# Changing a nanobody against a heavy-metal-associated domain protein

The target is a heavy-metal-associated domain-containing protein from a Kiritimatiellia bacterium: MMKFTPKTLIFMVSLIAASTGCYRNDTRTLVFDVPALRSQACSDSLQNAMKMIDGVQTVEADLAQGKLTVTFDGLKLGIKNVEYVILGAGFDVNGSPGVASAKAQLPPECR

The starting binder is a 113-residue nanobody: QVQLQESGGGLVQAGGSLRLSCAASGNILSTGLVGWYRQAPGKEREFVAAIMVDDSTIYADSVKGRFTISRDNAKNTVYLQMNSLKPEDTAVYYCASINGGYWGQGTQVTVSS

The site is mostly helical. Target A49, M52 and I53 form a nonpolar patch, V85, G88 and A89 offer a surface of small residues, and Y84, L87 and V99 add larger hydrophobic groups. Polar target residues include D54, K76, N81, S101 and Q105.

Numbering runs sequentially along each chain and follows no antibody scheme. All structures and outcomes here are computed predictions, untested by experiment.

## Trial 1: V53→H

Binder V53, in CDR2, rests against target Y84 and V99. What is the expected affinity change with histidine here?

An increase, and this variant becomes the working design. H53 keeps only the contact with target V99, while binder N99 loses target G88 and A89. These contacts do not explain the gain.

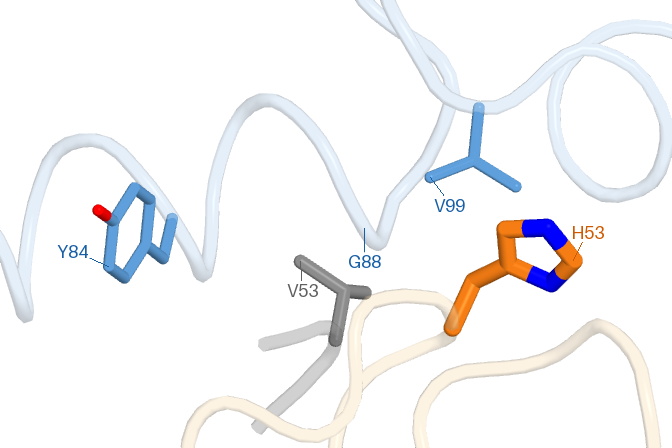
V53→H is shown near target Y84, G88 and V99, with the old side chain gray, the new one orange and the target's residues blue. The close-ups each come from a single predicted structure, whose polar contacts are dashed; the text counts only contacts that most of the models share.

## Trial 2: M52→I and H53→M

In CDR2, binder M52 now touches target Y84, and H53 touches target V99. Would you agree that isoleucine at 52 and methionine at 53 make a better predicted binder?

Yes, modelled binding improves, and both changes carry forward. I52 meets target N81, Y84 and V85, while M53 spans Y84, L87 and V99. Binder T31 switches its hydrogen bond from target S101 to Q105. Fuller nonpolar packing around Y84 probably helps, though neither change can be credited alone.

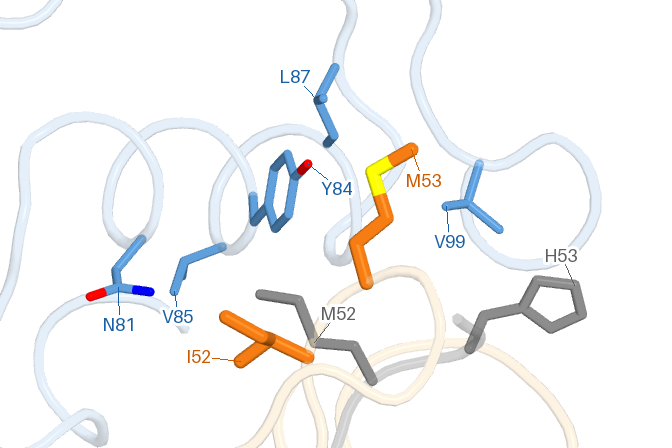
M52→I and H53→M appear beside target N81, Y84, V85, L87 and V99, with the old binder laid onto the new pose.

## Trial 3: G32→N

Binder G32, in CDR1, only grazes target G88 and A102. How is an asparagine variant predicted to bind compared with the working design?

Much more weakly, so glycine stays. N32 finds no lasting partner, and binder I52 loses target V85. The loop may need glycine's small size or backbone freedom.

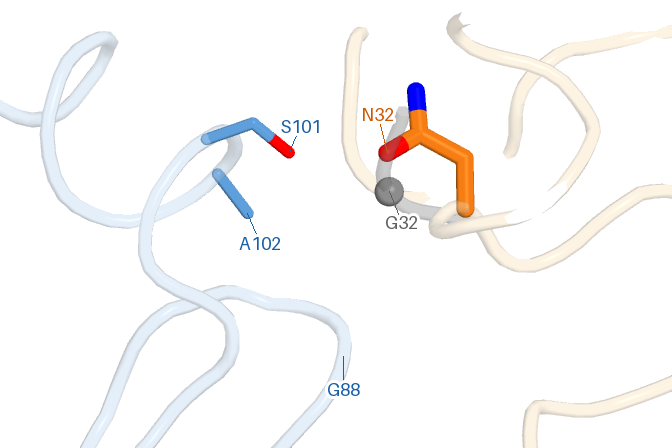
G32→N is shown near target G88, S101 and A102.

## Trial 4: L33→F and I58→V

Binder L33, in CDR1, lies against target V85, G88 and A89, and I58, in CDR2, touches target L77. How do phenylalanine at 33 and valine at 58 alter predicted recognition?

It worsens sharply, and neither is kept. The variant cannot be placed reliably on the target. A rigid ring may crowd the helix at G88, but the shorter residue at 58 could also contribute.

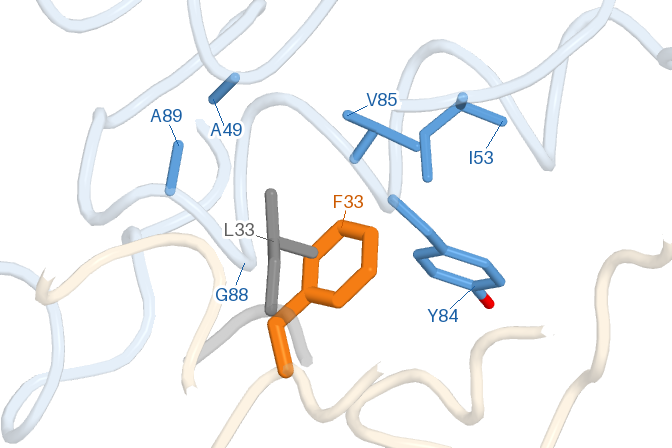
L33→F is shown with target residues including V85, G88 and A89.

## Trial 5: I52→M and I98→D

Binder I52 contacts target N81, Y84 and V85, while I98, in CDR3, covers target A49 and M52. Is predicted binding lower or higher with methionine back at 52 and aspartate at 98?

Far lower, so both isoleucines remain. No dependable bound arrangement emerges. A charge on the nonpolar patch is probably costly, and the reversal at 52 may add to the loss.

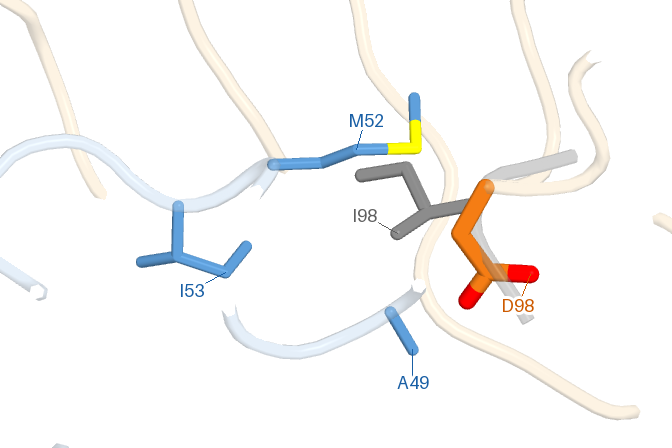
I98→D appears beside target A49, M52 and I53, with the variant laid onto the earlier design's pose.

## Trial 6: G32→T and I52→Q

Binder G32 brushes target G88 and A102, and I52 sits against target N81, Y84 and V85. What happens to expected affinity with threonine at 32 and glutamine at 52?

It falls steeply, and the pair is dropped. The binder's placement is uncertain. Threonine may disturb the loop as asparagine seems to, while glutamine brings a polar amide to a largely hydrophobic contact.

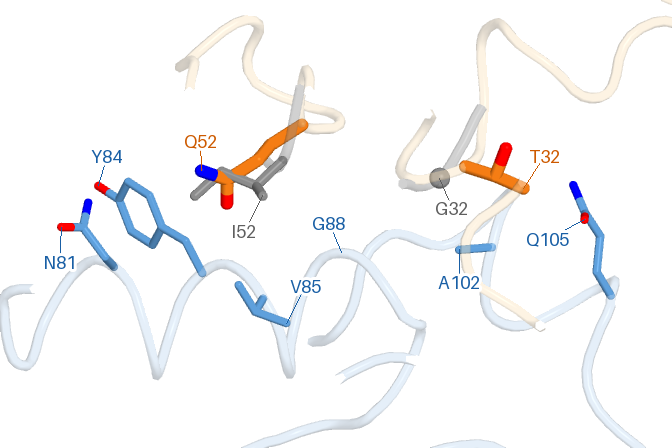
G32→T and I52→Q are overlaid on the earlier design's pose near target N81, Y84, V85, G88 and A102.

## Trial 7: N99→A

Binder N99, in CDR3, touches target A89. Would you agree that alanine here improves predicted binding?

No, the variant is predicted to bind worse, and asparagine stays. A99 still touches target A89, but binder T31 loses its contacts with target S101 and Q105. Asparagine may help position the binder in a way that a methyl group cannot.

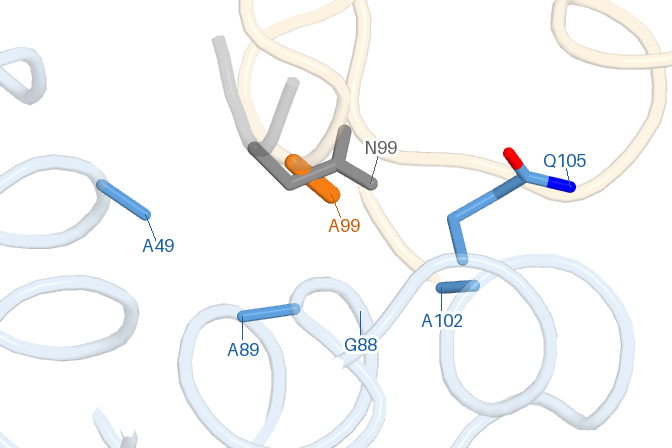
N99→A is shown with target A49, G88, A89, A102 and Q105.

## Trial 8: L33→F and Y59→A

Binder L33 covers target V85, G88 and A89, whereas Y59, in CDR2, has no consistent target contact. With phenylalanine at 33 and alanine at 59, how does modelled binding compare with the working design?

It is far weaker, with no trustworthy pose, and both changes are discarded. The phenylalanine shared with trial 4 points to excess bulk at 33, although neither trial isolates it.

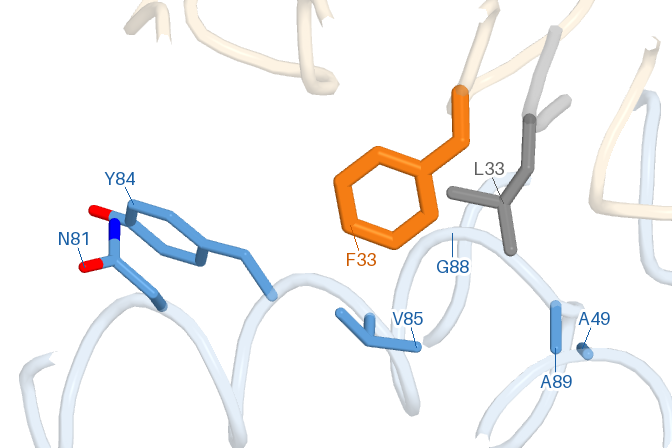
L33→F is shown among target A49, N81, Y84, V85, G88 and A89.

## Trial 9: I28→F and I98→W

Binder I28, in CDR1, just reaches target Q105, and I98 rests on target A49 and M52. How do phenylalanine at 28 and tryptophan at 98 affect computed recognition?

It becomes much worse, so the working design stands. The complex is too uncertain to read contacts from. Tryptophan may be too large for the patch despite being hydrophobic, and an effect from position 28 cannot be excluded.

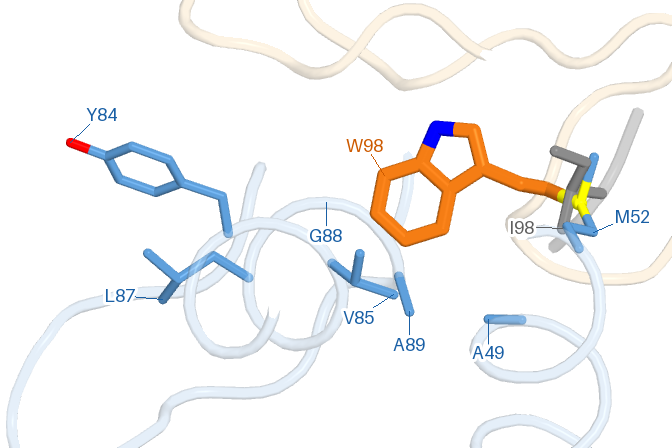
I98→W is shown with target residues including A49, M52, V85 and A89.

## Trial 10: L33→E

Binder L33 lays a nonpolar side chain over target V85, G88 and A89. Is predicted binding lower or higher with glutamate?

Much lower, and the change is rejected. No reliable pose is found. These target residues offer no positive charge, so burying a carboxylate would probably strip away its water with little in return.

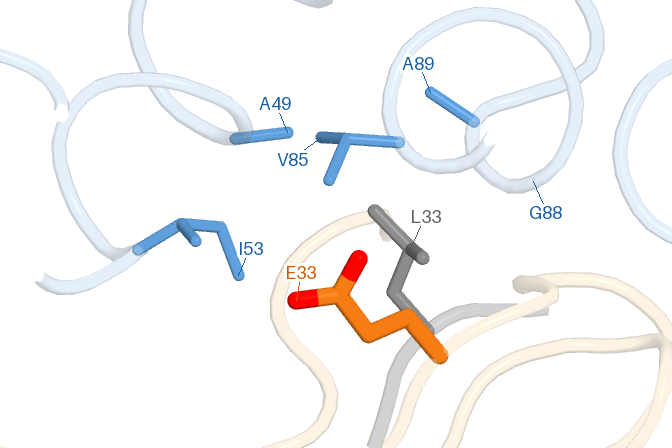
L33→E is overlaid on the earlier design's pose near target V85, G88 and A89.

## Trial 11: I98→G

Binder I98 presses against target A49 and M52. What affinity change is expected when glycine removes this side chain?

A large decrease, so isoleucine stays. G98 hardly reaches either residue, and binder L33 picks up target M52 while losing G88. This single change suggests that the packing at 98 is an important anchor.

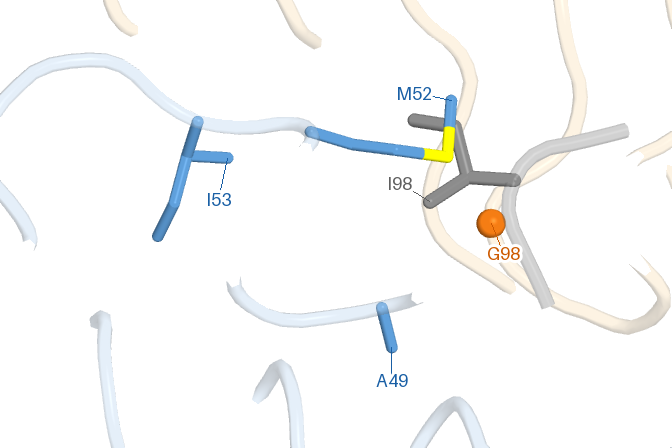
I98→G is shown beside target A49, M52 and I53.

## Trial 12: I28→T and M53→E

Binder I28 skims target Q105, while M53 lies across target Y84, L87 and V99. Would you agree that threonine at 28 and glutamate at 53 give a better predicted binder?

No, computed binding is far worse, and neither carries forward. The pose is unresolved. A charge among hydrophobic side chains is a plausible cause, though the change at 28 may share the blame.

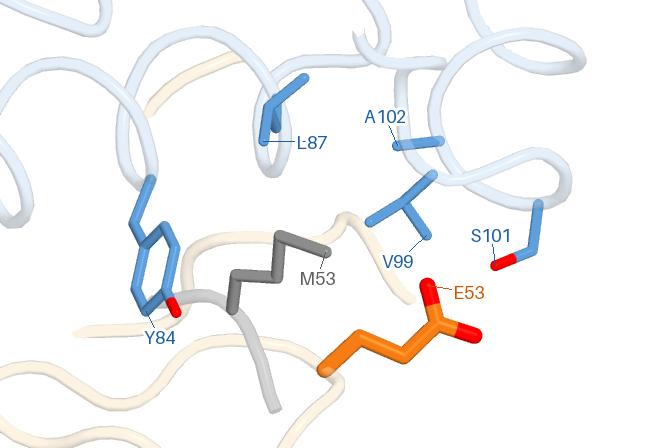
M53→E is overlaid on the earlier design's pose near target Y84, L87 and V99.

## Trial 13: M53→F

Binder M53 reaches target Y84, L87 and V99 with a flexible chain. How is a phenylalanine variant predicted to bind relative to the working design?

More weakly, so methionine remains. F53 keeps those partners and adds target G88, but binder I52 loses target V85, and T31 loses its hydrogen bond to target Q105. The rigid ring seems to fit at its neighbours' expense.

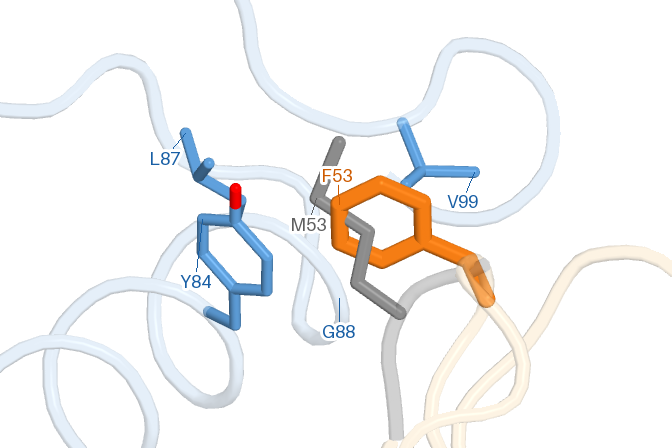
M53→F is shown against target Y84, L87, G88 and V99.

## Trial 14: L33→N and Y59→H

Binder L33 contacts target V85, G88 and A89, and Y59 has no stable partner on the target. How do asparagine at 33 and histidine at 59 alter predicted recognition?

It improves, and both join the working design. N33 stays against target V85 and G88 and hydrogen-bonds to the V85 backbone. Binder N99 gains a hydrogen bond to the target G88 backbone, T31 moves its bond back to target S101, and I58 regains target N81.

Small target side chains leave backbone accessible, which probably suits a compact, neutral amide. H59 makes no lasting contact, so N33 is the likelier contributor, though it is not tested alone.

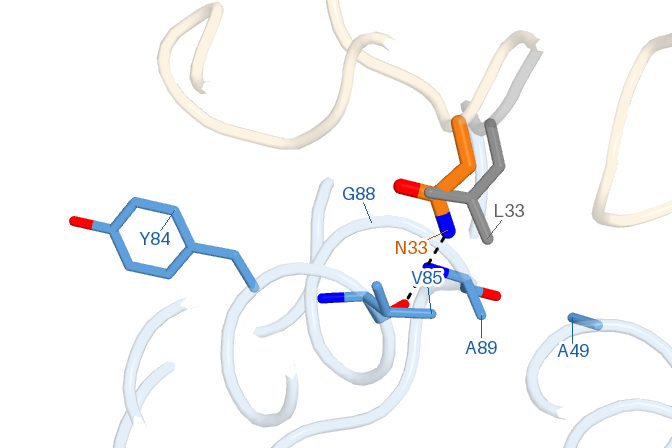
L33→N is shown with target A49, Y84, V85, G88 and A89.

## Trial 15: S56→I and I98→L

Binder S56, in CDR2, touches target Y84, and I98 meets target A49 and M52. Is modelled binding lower or higher with isoleucine at 56 and leucine at 98?

Far lower, and the pair is set aside. I56 still touches target Y84, L98 trades target A49 for I53 while keeping M52, and binder I58 loses target N81. Altered branching at 98, added bulk at 56, or both may spoil the fit.

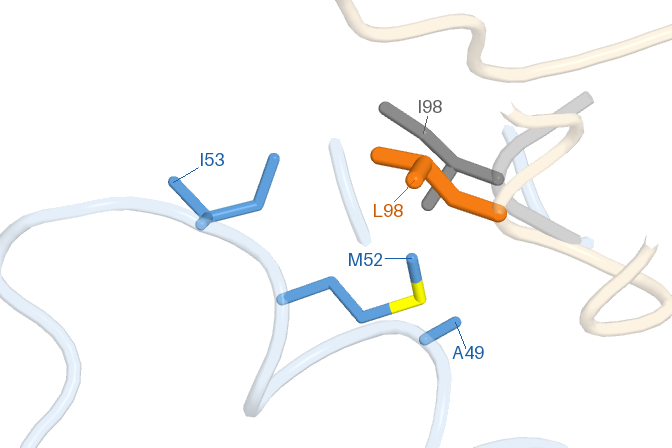
I98→L is shown beside target A49, M52 and I53.

## Trial 16: N33→M and A50→N

Binder N33 bonds to the target V85 backbone and touches G88, while A50, in CDR2, only grazes target I53. What is the expected affinity change with methionine at 33 and asparagine at 50?

A large decrease, so neither is kept. M33 covers target V85, G88 and A89 without the hydrogen bond. N50 meets target I53 and bonds to the D54 backbone, but binder I52 and S56 lose target Y84, and I58 loses target N81. The new bond apparently cannot repay these losses.

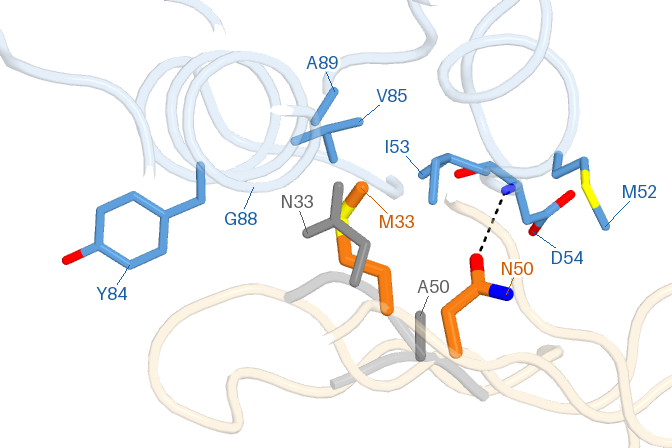
N33→M and A50→N are shown with target residues including I53, D54, V85, G88 and A89.

## Trial 17: I52→V

Binder I52 nestles against target N81, Y84 and V85. Would you agree that the shorter valine makes a better predicted binder?

No, predicted binding is about equal, and isoleucine is retained. V52 keeps only target Y84, which suggests that the extra reach to N81 and V85 matters little here.

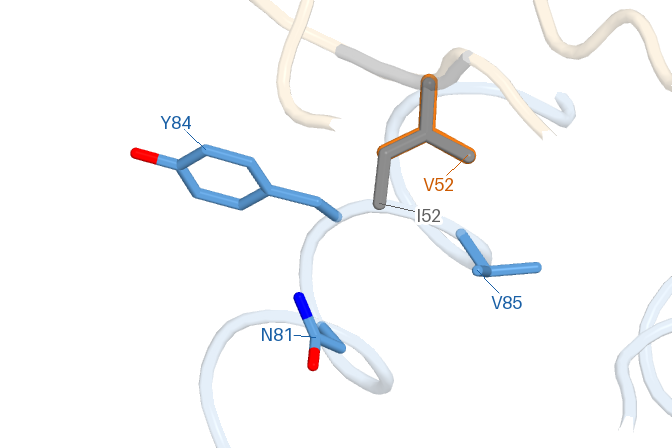
I52→V is shown beside target N81, Y84 and V85.

## The final design and what the target wants

The best design comes from trial 14 and is predicted to bind far better than the start, with a confidently modelled interface. It carries L33→N, M52→I, V53→M and Y59→H: QVQLQESGGGLVQAGGSLRLSCAASGNILSTGNVGWYRQAPGKEREFVAAIIMDDSTIHADSVKGRFTISRDNAKNTVYLQMNSLKPEDTAVYYCASINGGYWGQGTQVTVSS

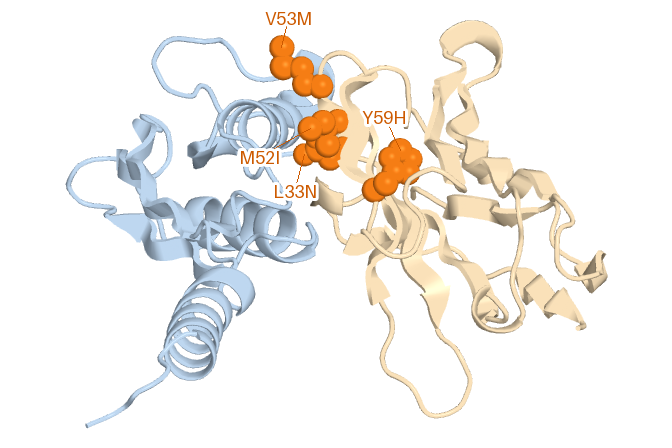
The whole final complex shows the target in pale blue and the binder in pale orange, with side chains that differ from the start as orange spheres.

The predictions favor well-fitted hydrophobic side chains on two patches. Against target A49 and M52, they prefer isoleucine at binder 98, with framework Y37 and W103 also meeting target M52. Glycine at 98 is very costly, and aspartate, tryptophan and leucine all fare badly in paired changes. Around target Y84, they favor isoleucine or valine at binder 52 and flexible methionine over phenylalanine at 53.

At target V85 and G88, they favor neutral amides that can bond to the backbone, supplied by binder N33 and N99, with glycine kept at 32. Binder T31 on target S101, F47 on I53 and D54, S56 on Y84, I58 on L77 and N81, and a salt bridge from binder D61 to target K76 complete the interface, though none is tested alone.

The predictions argue against negative charge at binder 33 and, less certainly, at 53 and 98. They also discourage large aromatic side chains at those positions, and new contacts that come at the expense of neighbouring ones.